The target is a STAS-like domain-containing protein from Succinivibrio sp., modelled with the sequence: MAHVIKTVVLPDGALASRKNAIPYRQEILQILSENSDGLVNIDLKGVKTISGSFADECIGVLVMQIGFENLIKRIKLINGSQNVVRSIADAINIRKLEMSSQI

The starting design, an 88-residue minibinder, has the sequence: MRPRARIVDAPGASEEELRLANEFARAISRIRGAETEEELEERIERVAENFPELIEGNPFVWQEDGNLAVVVFTREGHVITLYVEILN

Predicted complex (target, then binder):
Amino acid sequence: MAHVIKTVVLPDGALASRKNAIPYRQEILQILSENSDGLVNIDLKGVKTISGSFADECIGVLVMQIGFENLIKRIKLINGSQNVVRSIADAINIRKLEMSSQI
Amino acid sequence: MRPRARIVDAPGASEEELRLANEFARAISRIRGAETEEELEERIERVAENFPELIEGNPFVWQEDGNLAVVVFTREGHVITLYVEILN
Repeated sequence: MAHVIKTVVLPDGALASRKNAIPYRQEILQILSENSDGLVNIDLKGVKTISGSFADECIGVLVMQIGFENLIKRIKLINGSQNVVRSIADAINIRKLEMSSQI
Repeated sequence: MRPRARIVDAPGASEEELRLANEFARAISRIRGAETEEELEERIERVAENFPELIEGNPFVWQEDGNLAVVVFTREGHVITLYVEILN
């Protein structure tokens, strides 16, 4: 298993605002760009629910910025409920499919 | 550790995807000798390499209440979730 560079902790509660997701995405991207390898943990311990919009802006957009395979091997979701992790996976999948259709 | 995997969610998956995903679950269930959950996660990732017709990229593997969950992104554009119970 690759080493963990840093952990980004998402806010407690119900995450719904696309605007509020942006700083977390920017933090994740900055850590990944400053380090050529290793993992970023995304800590979901306090997250009760997450909207599709928040999941997309926070994580899904990273697919477009660094590519699907890089994202999957560089992030790890921890402490998340199945519902929250599934919402994030769906956001990743939507963007993966969008990239594939832009050939 | 003795993992036991099963599909718990596969919306829209084709019959062939489900067949391959069940084969993947059976392959996970045959893993023996992992001493930590982290080692088991690494072995699951290696098993996934034997399923390139099903799995695009790597699986997401995470810990959930002392067991594991595995999400795969399929080449046909679906998301399949497996639950991996860790026995003794």

The site lies mainly on two target helices, one bearing Phe68 and Ile72 and the other running from Gln82 to Leu97, together with a nearby strand that includes Lys76. It combines hydrophobic surface with charged side chains such as Arg86 and Lys96, and the binder meets it chiefly with its strands. All structures and outcomes described here are computed predictions, and none has been tested experimentally. Each design is compared with the baseline, the best sequence up to that point.

The sequence containing Glu42 to Leu, Glu64 to His and Phe73 to Gln is predicted to bind the target far more loosely, and the baseline is kept. In the starting binder, Glu42 rests against target Met1, loop residue Glu64 grazes target Gln82, and Phe73, on the third strand, lies among target Phe68, Ile72, Ala89, Ile92 and Asn93. The variant cannot be placed reliably on the target. A polar amide in place of that well-surrounded ring is a plausible cause, although the simultaneous changes cannot be separated.

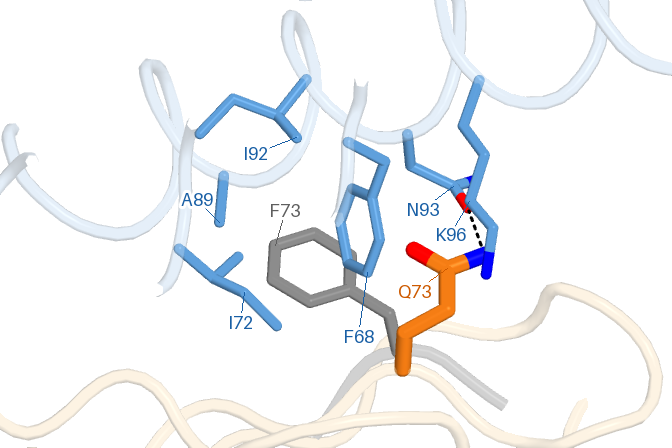
Binder Phe73 to Gln near target Phe68, Ile72, Ala89, Ile92, Asn93 and Lys96, with the old side chain gray, the new one orange and target residues blue. Only one of the repeated predictions is pictured each time, with dashes for its possible hydrogen bonds; the discussion ignores those that don't recur across predictions.

Bearing the Gly57 to Asp substitution, the binder is expected to bind less strongly, so the glycine stays. Gly57, on the second strand, only brushes target Phe68 and Glu69. Aspartate packs against target Phe68 and Ile72 but brings its negative charge close to Glu69. Binder Trp62 gains contact with target Leu77, while binder Glu56 loses target Phe68, binder Phe73 loses target Ile72, and the backbone hydrogen bond from binder Thr74 to target Lys96 disappears. These disturbances may outweigh the added packing.

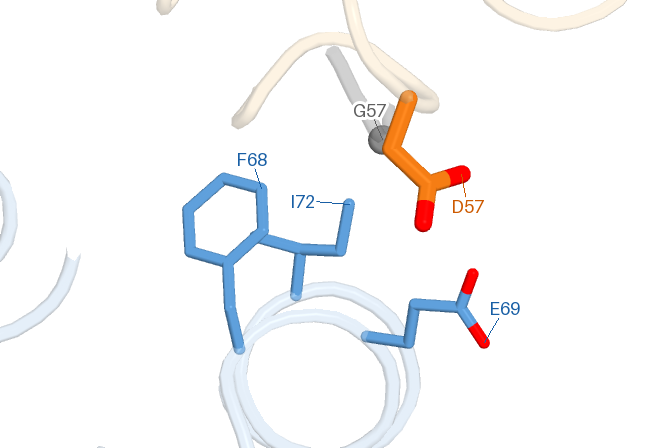
Binder Gly57 to Asp beside target Phe68, Glu69 and Ile72.

With Asp9 to Ile, Phe73 to Tyr and Thr81 to Lys present, the binder's predicted hold on the target loosens greatly, and none is retained. No dependable complex emerges. Isoleucine cannot form the salt bridge that Asp9, on the first strand, makes with target Arg86. Tyrosine adds a hydroxyl in largely nonpolar surroundings, and lysine places a positive charge where Thr81 lightly touches target Gln82 and Arg86. Any of these could contribute.

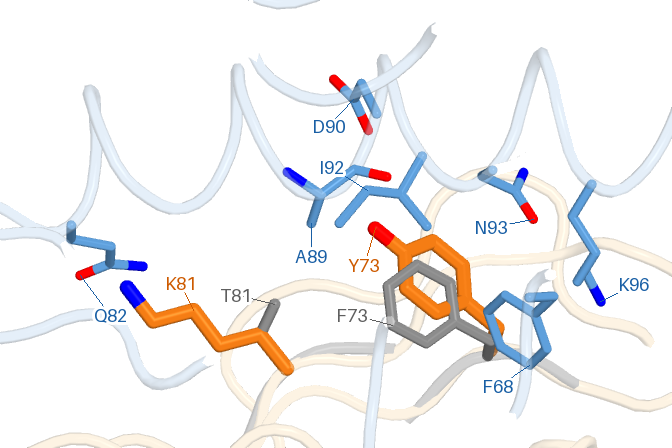
Binder Phe73 to Tyr and Thr81 to Lys, laid onto the baseline pose, with target residues including Phe68, Gln82, Ala89 and Ile92.

For Glu42 to Arg, the predicted outcome is essentially no change in affinity, and the baseline stands. The glutamate, on the binder's second helix, touches target Met1, whereas arginine finds no lasting partner. Elsewhere, binder Phe60 gains contact with target Leu77. Tolerance of a charge reversal suggests that position 42 contributes little.

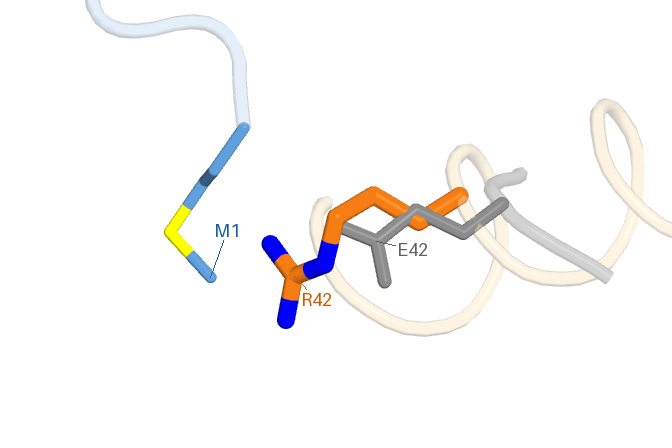
Binder Glu42 to Arg near target Met1.

The Glu42 to Ala variant is expected to bind about equally well, and is not adopted. Shortening the side chain also gives up target Met1. Binder Phe60 and Trp62 pick up target Leu77, and binder Phe73 picks up target Lys96, but these additions bring no evident benefit.

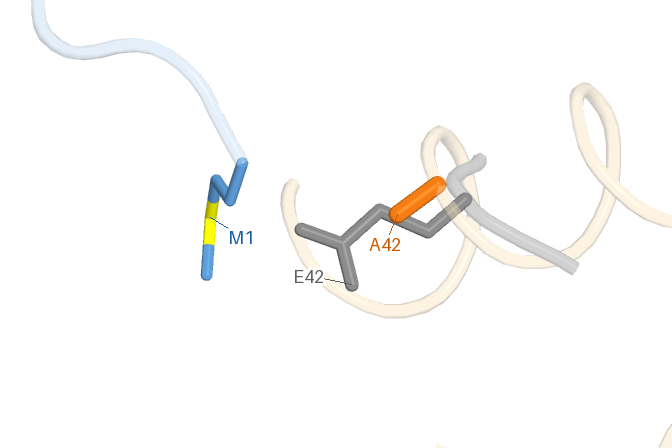
Binder Glu42 to Ala near target Met1.

Should Tyr83 be changed to Phe, predicted recognition of the target continues much as before, and the baseline keeps its tyrosine. Neither ring at this fourth-strand position engages the target steadily, so the lost hydroxyl presumably has no interfacial role. Binder Phe60 again gains contact with target Leu77.

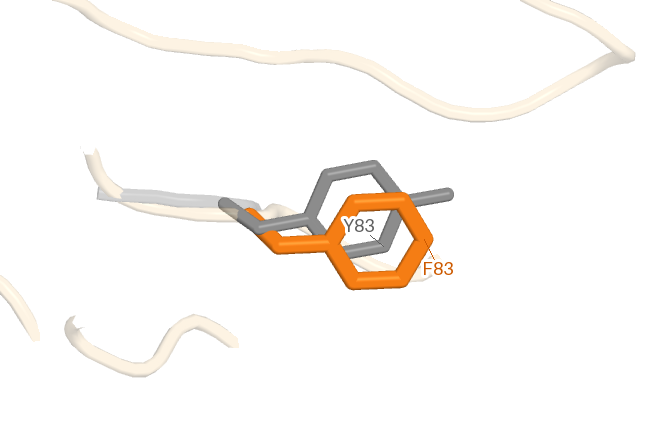
Binder Tyr83 to Phe, with no target residue close enough to be drawn.

The sequence containing Glu42 to Ile is predicted to bind with about the same tightness, leaving the baseline in place. The branched hydrophobic side chain does not preserve the contact with target Met1. With basic, small and hydrophobic replacements all tolerated, that contact appears dispensable.

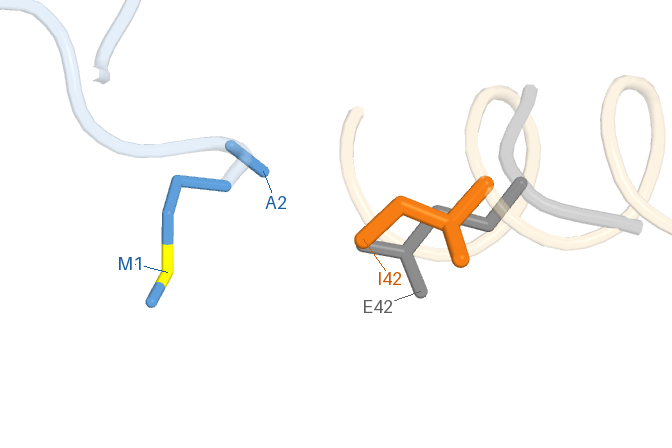
Binder Glu42 to Ile near target Met1 and Ala2.

Bearing the Phe73 to Met substitution, the binder is predicted to bind far less strongly, and the design is set aside. The ring's packing against target Phe68, Ile72, Ala89, Ile92 and Asn93 gives way to a model with no well-defined binding orientation. Here the change at position 73 is isolated. Since methionine is also nonpolar, hydrophobicity alone seems insufficient, and the patch probably favors the broad, rigid shape of phenylalanine.

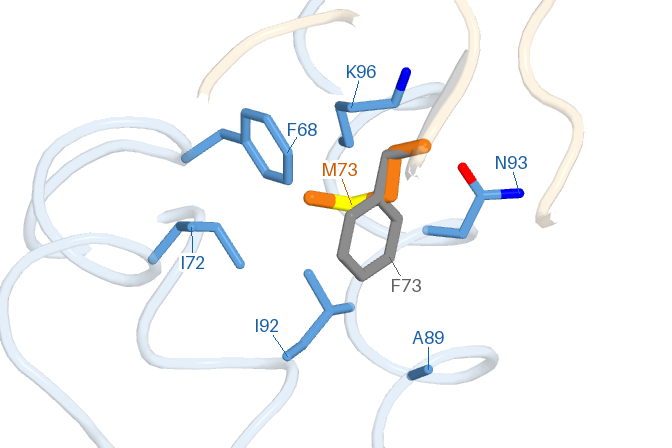
Binder Phe73 to Met, laid onto the baseline pose, among target Phe68, Ile72, Ala89, Ile92, Asn93 and Lys96.

With Glu56 to Phe present, the modelled hold on the target loosens sharply, so the glutamate is kept. Glu56, on the second strand, packs against target Phe68 and Lys96 and forms a salt bridge with the lysine. Phenylalanine could in principle supply packing but cannot pair with the charge, and the variant has no convincing docked arrangement. Loss of the salt bridge is a likely reason, though the added bulk may also matter.

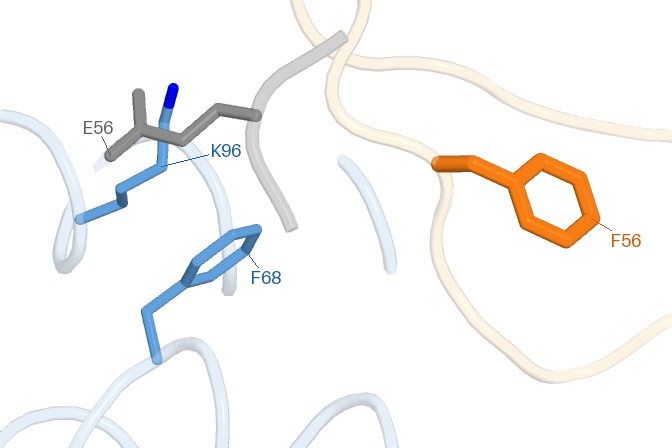
Binder Glu56 to Phe, laid onto the baseline pose, beside target Phe68 and Lys96.

For Arg4 to Lys, Asp9 to Glu and Ala69 to Phe together, the predicted outcome is a gain of affinity, and this design becomes the baseline. Position 4 has no stable target contact with either residue. Glu9, longer than aspartate by a methylene, keeps the salt bridge to target Arg86 and adds a hydrogen bond to target Gln82. On the third strand, binder Phe69 reaches that same glutamine, where alanine made no lasting contact. Better engagement of Gln82 may explain the gain, but no single substitution can be credited.

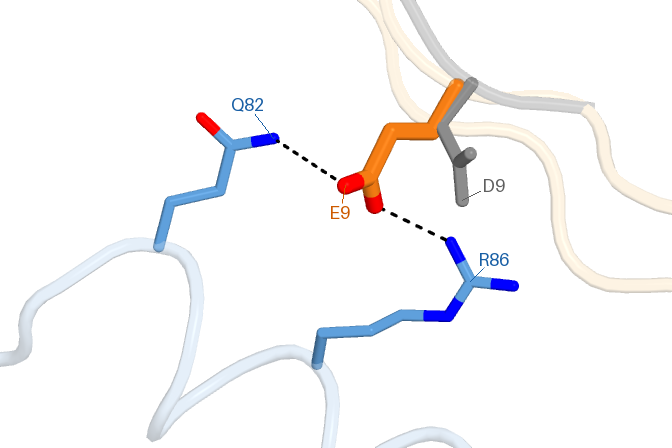
Binder Asp9 to Glu with target Gln82 and Arg86.

The Pro59 to Met variant is expected to bind better, and is carried forward as the baseline. Proline at this second-strand position has no steady partner, whereas methionine packs against target Leu77 and Ile92. Neighboring contacts shift as well. Binder Val61 gains target Leu77 and Val85, and binder Trp62 gains target Lys76, while binder Phe60 leaves target Ile72 and Ile75, and binder Glu56 leaves target Phe68. The flexible nonpolar side chain probably suits this aliphatic surface, and removing proline may also let the strand adopt a more regular shape.

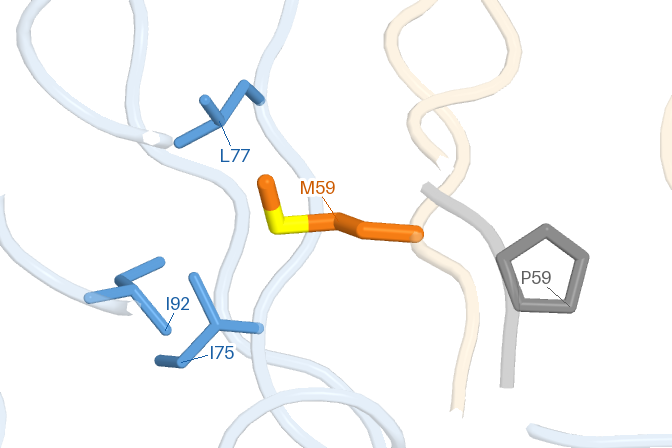
Binder Pro59 to Met near target Ile75, Leu77 and Ile92.

Should Glu56 be changed to Asn, predicted recognition deteriorates severely, and the baseline is unchanged. In this baseline, the glutamate's contribution is its salt bridge with target Lys96. The shorter, neutral asparagine cannot reproduce it, and the binder's placement becomes uncertain. Because a small polar residue is as damaging as a large aromatic one, the missing charge is a more likely common explanation than bulk.

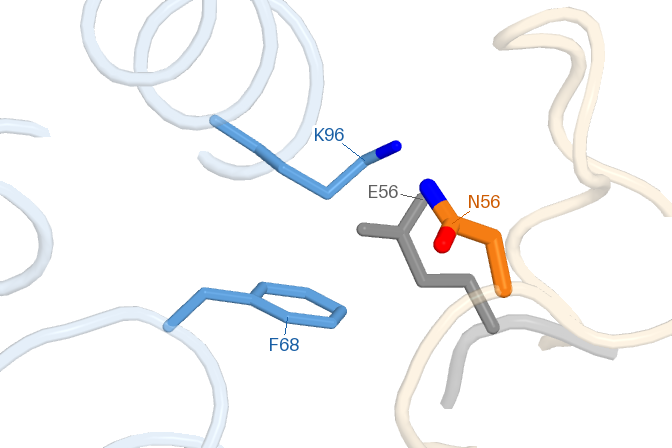
Binder Glu56 to Asn, laid onto the baseline pose, beside target Phe68 and Lys96.

The sequence containing Glu42 to Asp, Glu56 to Ala and Phe73 to Leu is predicted to bind far more loosely, and is discarded. No reliable complex is obtained. The design removes both the acid paired with target Lys96 and the ring now lying against target Phe68, Ala89, Ile92, Asn93 and Lys96. The earlier single substitutions make these losses more likely causes than the change beside target Met1, though their shares are unknown.

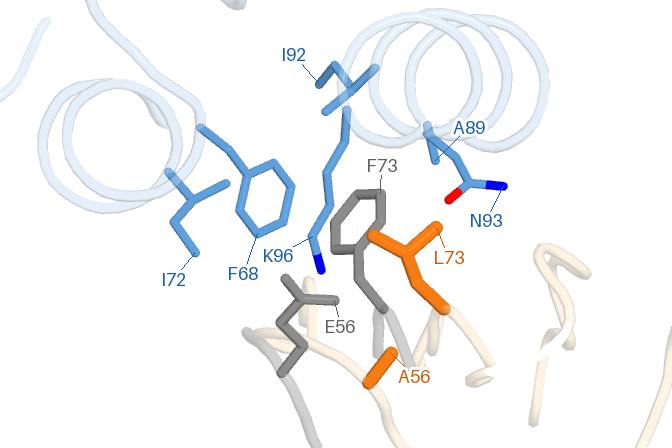
Binder Phe73 to Leu and Glu56 to Ala with target Phe68, Ile72, Ala89, Ile92, Asn93 and Lys96.

Bearing the Gly57 to Glu substitution, the binder is predicted to bind more strongly, and it becomes the new baseline. Where glycine only skims target Phe68 and Ile72, glutamate packs against Phe68. Binder Val8 gains target Gln82, binder Met59 gains target Ile72, and binder Val61 gains target Ile78. Binder Trp62 loses its contact with target Lys76 and a backbone hydrogen bond with target Leu77.

Like the earlier aspartate, this glutamate lies close to the like charge of target Glu69, so that proximity cannot by itself explain their opposite outcomes. The longer side chain may accommodate it more easily, but the baseline has also changed, and length is not isolated as the cause.

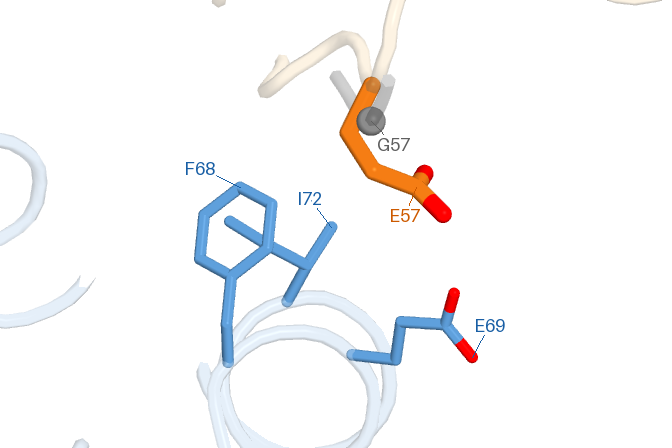
Binder Gly57 to Glu beside target Phe68, Glu69 and Ile72.

With Glu56 to Ser, Phe60 to Asp and Val79 to Trp present, the predicted hold on the target loosens greatly, and none is carried forward. The model offers no trustworthy binding arrangement. Serine removes the acid that bridges to target Lys96 and again touches target Phe68, which could suffice to explain the result. Aspartate replaces a ring that now only grazes target Lys76 and Leu77, and tryptophan may crowd the place where Val79, on the fourth strand, meets target Asn93. Neither of those effects is established separately.

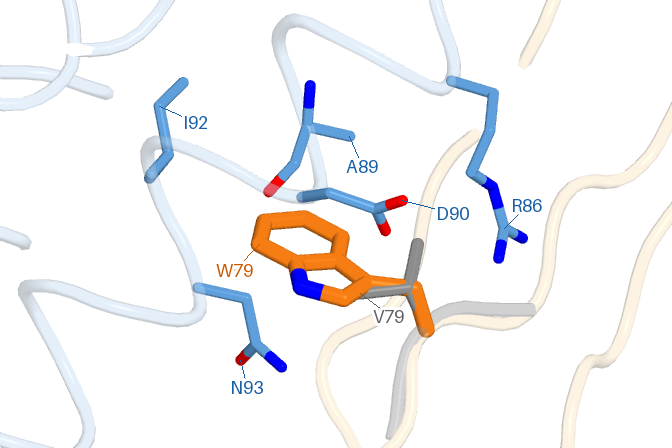
Binder Val79 to Trp, laid onto the baseline pose, near target Arg86, Ala89, Asp90, Ile92 and Asn93.

For Pro11 to Lys, the predicted outcome is little or no change in affinity, and the proline remains. By now this loop residue has no steady target contact, and lysine only brushes target Arg86. Binder Glu9 loses its packing and hydrogen bond with target Gln82, while binder Val8 gains a backbone hydrogen bond to that residue and binder Glu57 reaches target Ile72. These exchanges may roughly cancel.

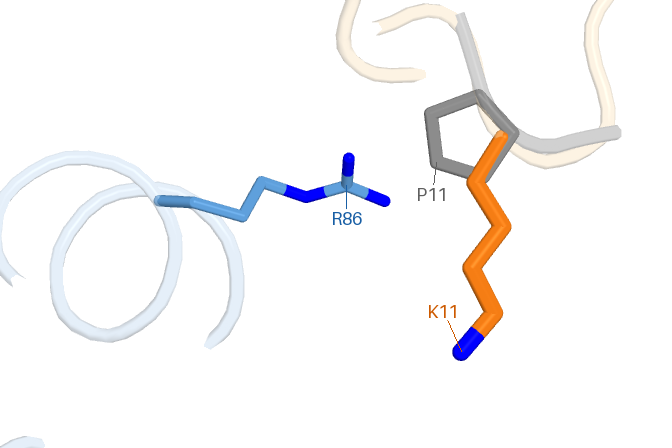
Binder Pro11 to Lys near target Arg86.

The Glu64 to Gln variant is expected to bind about equally well, and the baseline is retained. In this baseline, loop residue Glu64 forms a salt bridge with target Lys45 and a backbone hydrogen bond with target Asn79. Glutamine keeps the hydrogen bond and packs against the lysine, while binder Glu57 gains target Ile72. The charge at position 64 therefore seems much less important than that at position 56.

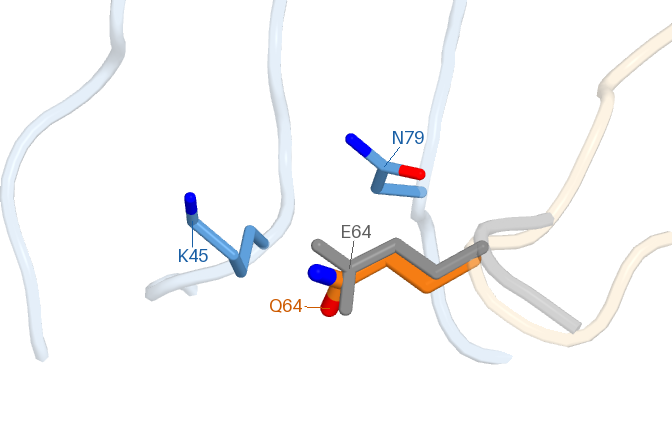
Binder Glu64 to Gln with target Lys45 and Asn79.

The best design overall carries Arg4 to Lys, Asp9 to Glu, Gly57 to Glu, Pro59 to Met and Ala69 to Phe. It is predicted to bind far better than the starting design, with a confidently modelled interface, and its sequence is: MRPKARIVEAPGASEEELRLANEFARAISRIRGAETEEELEERIERVAENFPELIEENMFVWQEDGNLFVVVFTREGHVITLYVEILN

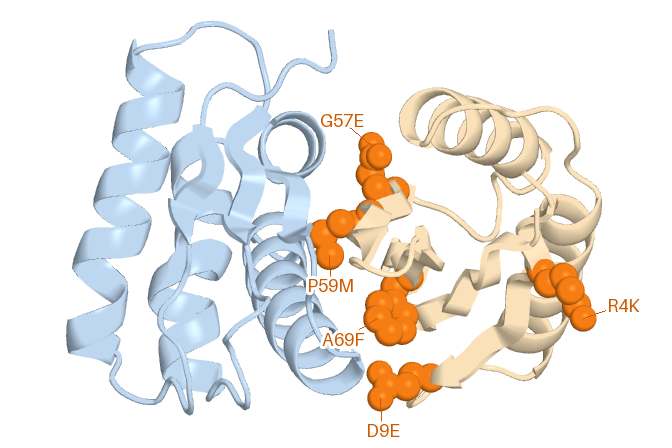
The final complex, with the target pale blue, the binder pale orange and the side chains that differ from the starting design shown as orange spheres.

Against this target, the predictions most clearly favor phenylalanine at binder position 73, set against target Phe68, Ala89, Ile92 and Asn93, and glutamate at position 56, paired with target Lys96. They also favor methionine at position 59, which works alongside binder Val61 to cover the surface formed by target Ile72, Leu77, Ile78, Val85 and Ile92. Glutamate at position 57 adds packing on target Phe68. Binder Glu9 and Phe69, supported only as part of a combined change, engage the region around target Gln82, with Glu9 retaining the salt bridge to target Arg86. Binder Trp62, Gln63 and Glu64 extend the interface through hydrogen bonds to the target loop at Asn79 and Gly80.

The predictions argue against replacing Phe73, even with hydrophobic methionine, and against removing the charge at position 56. Aspartate at position 57 is also disfavored, at least in the starting background. Binder positions 11, 42, 64 and 83 tolerate the single substitutions tried but offer no predicted gain from them.